# Side-chain replacements in a minibinder for Kinase A inhibitor

The target is Kinase A inhibitor from Streptomycetaceae, possibly a single domain of it: MSGASRASGTRGPGSPGGAGGGPSGPGSACGTGGPSGLSSPGGPGEPRVLPAGPHALLVELADGEHAEAFRAELLRRRERGELPAVRDIVPAARTVLLDGIAEGEPDARDRLARELASWRVEPLRREDREPVEVPVIYDGPDLGEVAALWGVGADEVAALHSRTAFRVAFCGFAPGFGYLTGLPERLHVPRRTTPRTRVPAGAVALAGPYTGVYPRPSPGGWQIVGRMPDPGALWDPGREPAALLVPGTPVRFVPVEAGKAAALPAPRAGDFQADSRADP

Starting binder: GNPNLERIKEKLLEFAEVADKIEDKEEYNRRFRKIFDEFKEVAFKLRREGKFSLEEASMEVLLAFRLIKKFKEKFGADVEEYEREMAMIVG

All structures and binding effects described here come from prediction, not from measurement.

1. Consider M59P, which is predicted to help binding greatly. In the binder's third helix, methionine lies against target L50, L58, E60 and T95. Proline gives up the leucines, keeps E60 and T95, and adds target R94, to which the backbone of binder E56 now hydrogen-bonds. Binder E55 also gains a hydrogen bond to the backbone of target G64. A compact, rigid ring near the start of the helix plausibly helps seat this segment. The mutant becomes the parent.

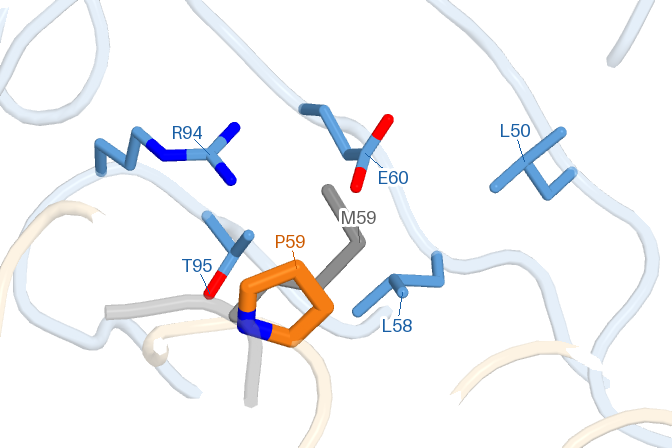
M59P beside target L50, L58, E60, R94 and T95, with the old side chain gray, the new one orange and target residues blue. Each close-up shows one of several predicted models, with close polar atoms joined by dashes; a bond that most other predictions lack is treated as absent in the text.

2. K9N/S58Y, applied to the parent, yields a far looser binder in the prediction. In the parent, K9 forms a salt bridge with target E60, and S58 hydrogen-bonds to the backbone of target A93, R94 and T95. The mutant cannot be placed reliably, so its contacts are unknown. Tyrosine may be too large for the serine's niche, and asparagine lacks the lysine's charge, but these effects cannot be separated. The parent is kept.

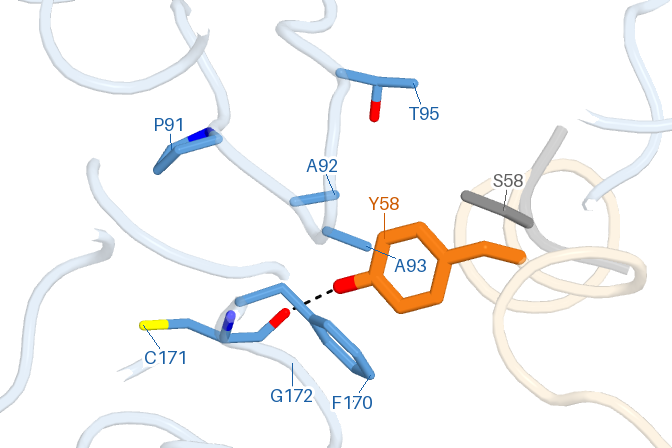
S58Y with target A92, A93, T95 and F170.

3. Carrying G1T/K9F, the binder is expected to be far weaker than the parent. Phenylalanine in the first helix rests on target L50 and L58 but cannot keep the salt bridge to E60. Binder position 1, previously without a stable partner, only grazes target R11. The binder shifts, losing the contact of its A16 with target A52 and the bond from its E55 to target G64. Neither replacement is retained.

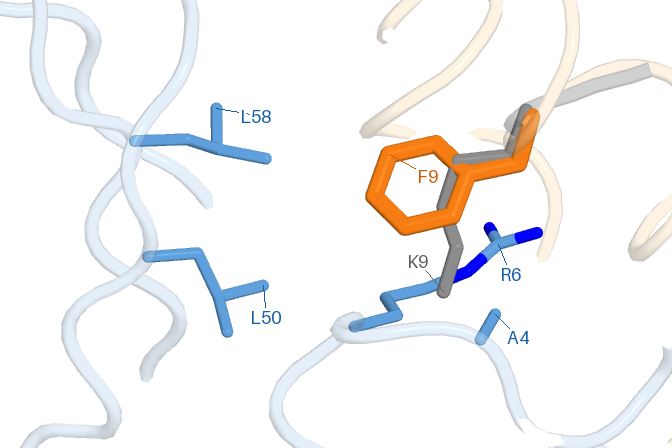
K9F near target L50 and L58, with the old binder superimposed on the new pose.

4. In terms of predicted binding, K9F/P59A makes the binder inferior to the parent. F9 again trades a salt bridge for nonpolar contact. Alanine merely brushes target L58 and T95, where proline sits against E60, R94 and T95. The binder moves, and its E56 and S58 lose their hydrogen bonds to target R94. Small size alone may therefore be insufficient at position 59, although K9F could also account for the decline. The parent stands.

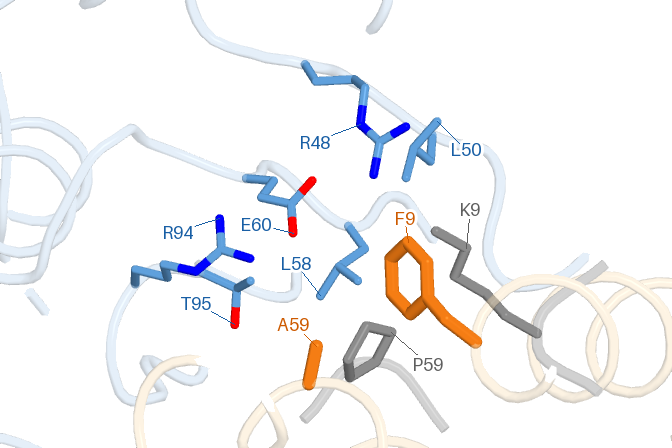
K9F/P59A with target R48, L50, L58, E60, R94 and T95.

5. Take D20E/R66F, which helps binding in the model. D20 has no lasting contact, whereas the longer glutamate reaches target P54. At binder position 66, phenylalanine surrenders arginine's salt bridge to target D99 and hydrogen bond to the A52 backbone, but lies against A56 as well as L97 and D99. This partly nonpolar patch may suit an aromatic ring, though either replacement could supply the gain. Both pass into the new parent.

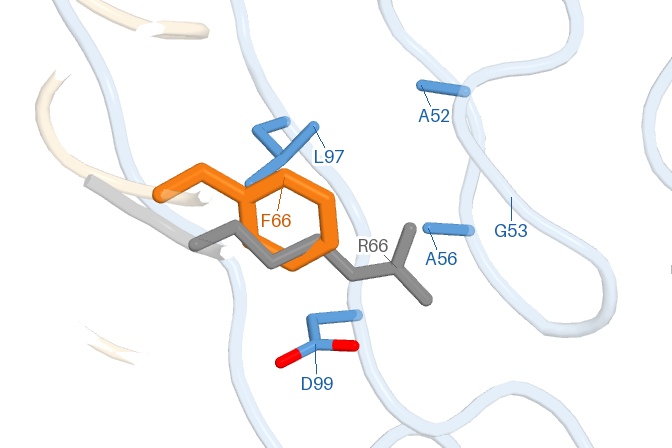
R66F with target A52, G53, A56, L97 and D99.

6. S58D, applied to this parent, yields a binder of roughly equivalent computed strength. Aspartate reproduces serine's hydrogen bonds to target A93, R94 and T95 and also touches A92, while binder L62 loses contact with target V90 and T95. The niche appears to accept either short polar side chain. Serine stays.

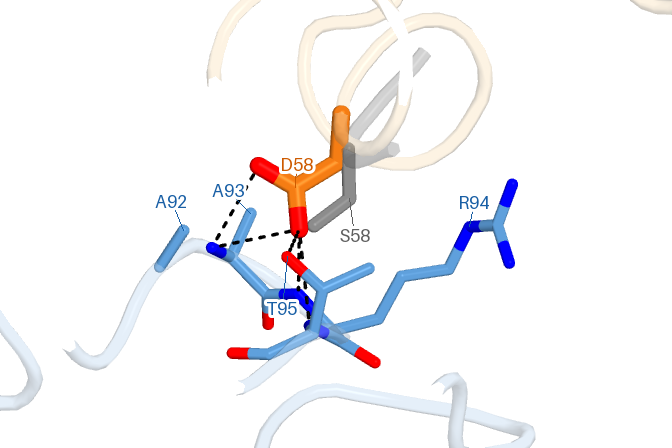
S58D with target A92, A93, R94 and T95.

7. Carrying E56D/I89R, the binder is predicted to be weaker than the parent. Position 56 keeps its backbone hydrogen bond to target R94. In the fourth helix, however, the I89 backbone bonds to target R191, which R89 scarcely reaches. Bonds to the backbone of target A52 and G64 also disappear. An arginine may be unwelcome near another arginine, but its effect is not isolated here. The parent is unchanged.

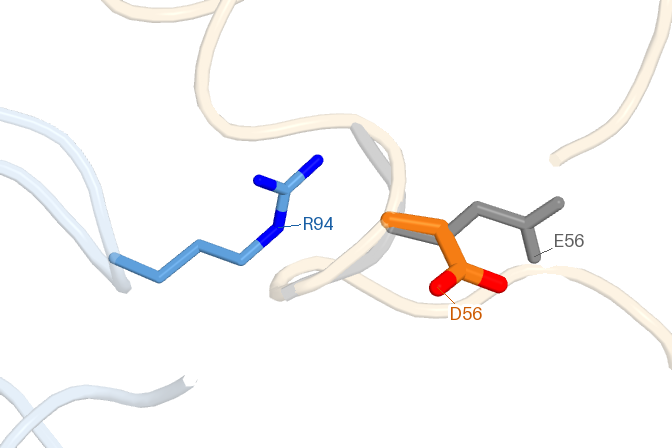
E56D beside target R94, with the old binder superimposed on the new pose.

8. For binding the target, R47I/G91N is expected to make the binder superior to the parent. Isoleucine in the second helix removes a positive charge beside target R191, keeps that contact and adds T193. At the binder's C terminus, glycine offers only backbone hydrogen bonds. Asparagine retains those to target Y214, G221 and W222, loses the one to R191, and adds a side chain that meets F177 and Y214 and hydrogen-bonds to Y179. Reduced repulsion and a better-filled aromatic pocket may both contribute. This mutant becomes the parent.

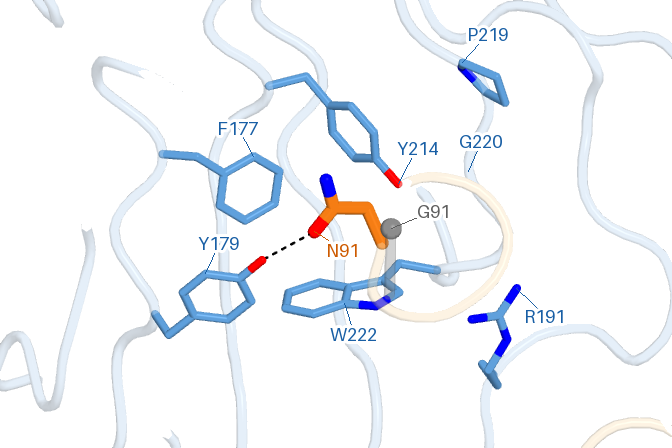
G91N with target F177, Y179, R191, Y214 and W222.

9. Now consider N91L, which leaves predicted binding essentially unchanged. Leucine lies against target F177 and Y214 as asparagine does, but its side chain cannot hydrogen-bond to Y179. The backbone of binder V90 takes up that partner, which may compensate. Asparagine is retained.

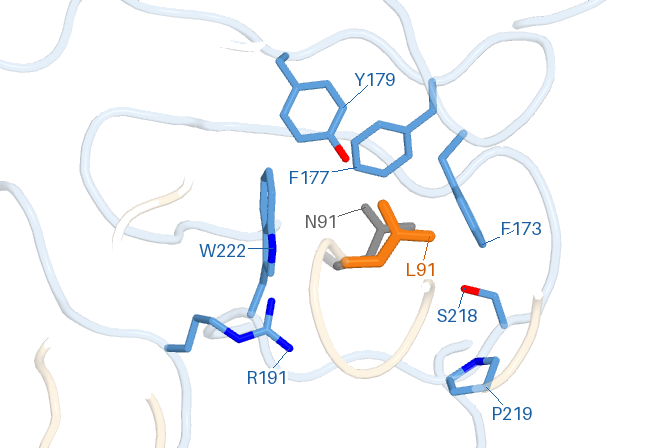
N91L with target F173, F177, Y179 and W222.

10. L54F/P59D, applied to the parent, yields a looser binder in the model. In the loop before the third helix, phenylalanine extends leucine's contacts with target Y179 and Y210 to A207 and W222. Aspartate 59 forms a salt bridge with target R94, but puts negative charge beside E60, where proline is neutral. Binder E56 also loses its backbone bond to R94. Repulsion and the missing ring plausibly outweigh the added contacts, though L54F may share responsibility. Neither is carried forward.

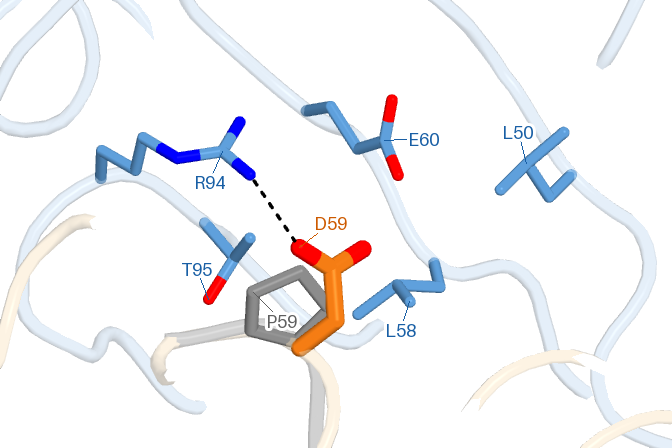
P59D with target L50, L58, E60, R94 and T95.

11. Carrying R48K/N91A, the binder is expected to differ little from the parent. Arginine and lysine at binder position 48 both only skim target T193. Alanine 91 gives up asparagine's contacts with target F177 and Y179, touches F173 and Y214, and preserves the terminal backbone hydrogen bonds. Those bonds may matter more than side-chain size. The parent remains.

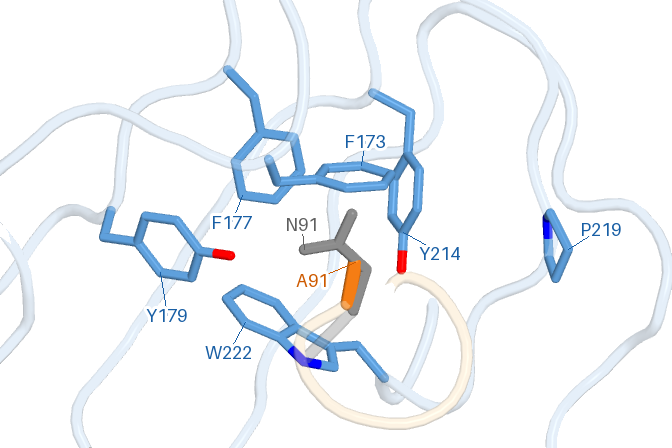
N91A with target F173, F177, Y179, Y214 and W222.

12. In terms of computed binding, E56D/V61L puts the binder on par with the parent. Position 56 goes from a backbone hydrogen bond with target R94 to a glancing contact, and leucine 61 engages target F173 less than valine does. Binder V90 meanwhile settles against target F173 and Y179, perhaps offsetting these losses. The replacements are not adopted.

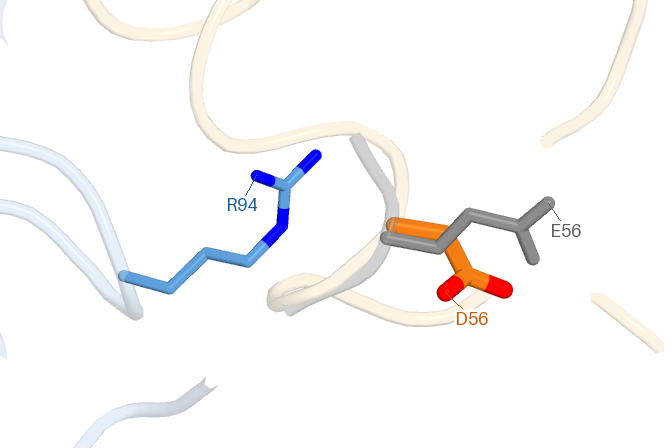
E56D beside target R94.

13. Turn to E56Y/L63E, which is predicted to hurt binding severely. Tyrosine 56 preserves the backbone bond to target R94. Binder L63 rests on target L58, whereas glutamate leaves it and hardly meets A52 and L97. Contacts with target A93, T193 and Y210 are also lost elsewhere along the binder. A charge on this nonpolar surface is a likely cost, although the bulky tyrosine may contribute. The parent is kept.

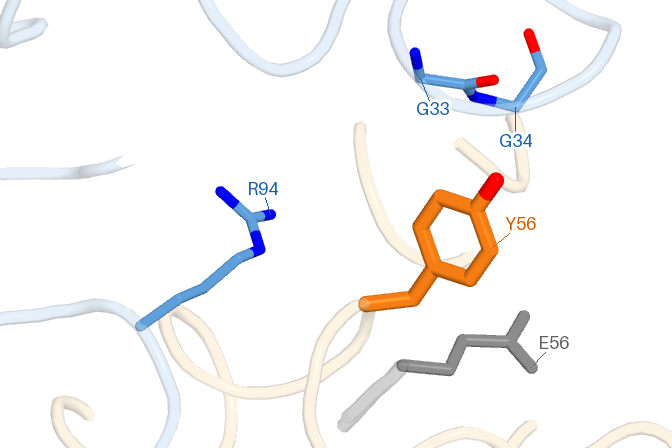
E56Y with target G33, G34 and R94.

14. N91D, applied to the parent, yields a binder modelled as looser. Aspartate gains a salt bridge with target R191 and hydrogen-bonds to the G221 backbone, but abandons asparagine's contacts with F177, Y179, Y214 and W222. Since asparagine, leucine and alanine all keep the backbone bonds to Y214 and W222, the added charge probably draws the terminus out of its aromatic seat. Asparagine stays.

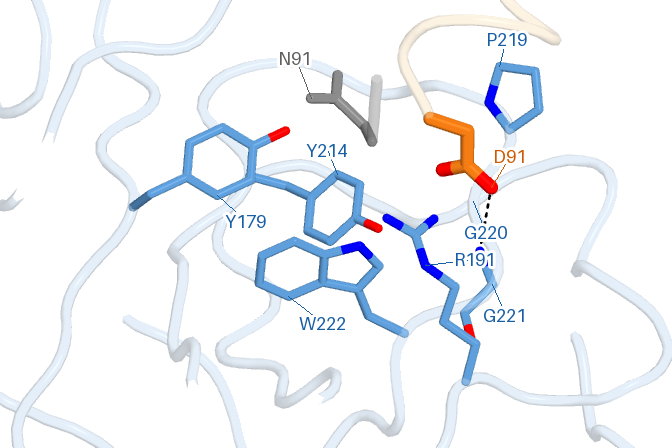
N91D with target Y179, R191, Y214, G221 and W222.

The best design overall is mutant 8, which carries D20E/R47I/M59P/R66F/G91N and is predicted to bind far better than the starting binder.

Its sequence: GNPNLERIKEKLLEFAEVAEKIEDKEEYNRRFRKIFDEFKEVAFKLIREGKFSLEEASPEVLLAFFLIKKFKEKFGADVEEYEREMAMIVN

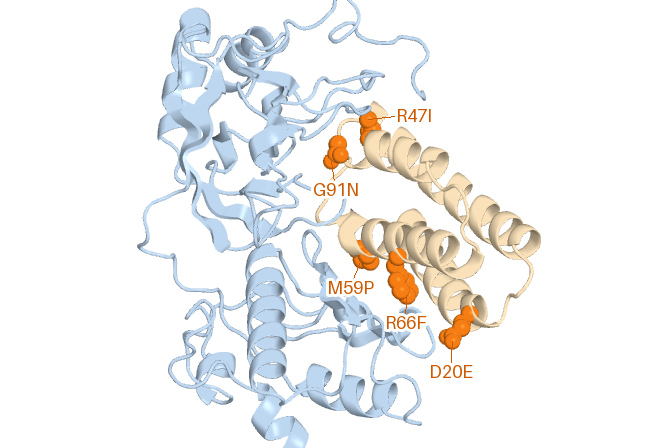
The whole final complex, with the target pale blue, the binder pale orange and side chains that differ from the start as orange spheres.

The predictions favor a binder whose third helix begins snugly against target A93, R94 and T95. Proline at binder position 59 gives the clearest individual gain, and position 58 suits a short hydrogen-bonding side chain, serine or aspartate. Further along, nonpolar L62, L63 and F66 cover the target surface around A56, L58 and L97. In the first helix, the favored design has K9 paired with target E60 and E20 reaching target P54. Near target R191 it has an uncharged isoleucine at position 47. The C-terminal backbone bonds to target Y214, G221 and W222, with asparagine, leucine or alanine serving about equally at position 91.

The predictions disfavor aspartate at binder position 91. Less certainly, because the evidence comes from paired replacements, they also disfavor removing K9, a large ring at 58, alanine or aspartate at 59, glutamate at 63 and arginine at 89.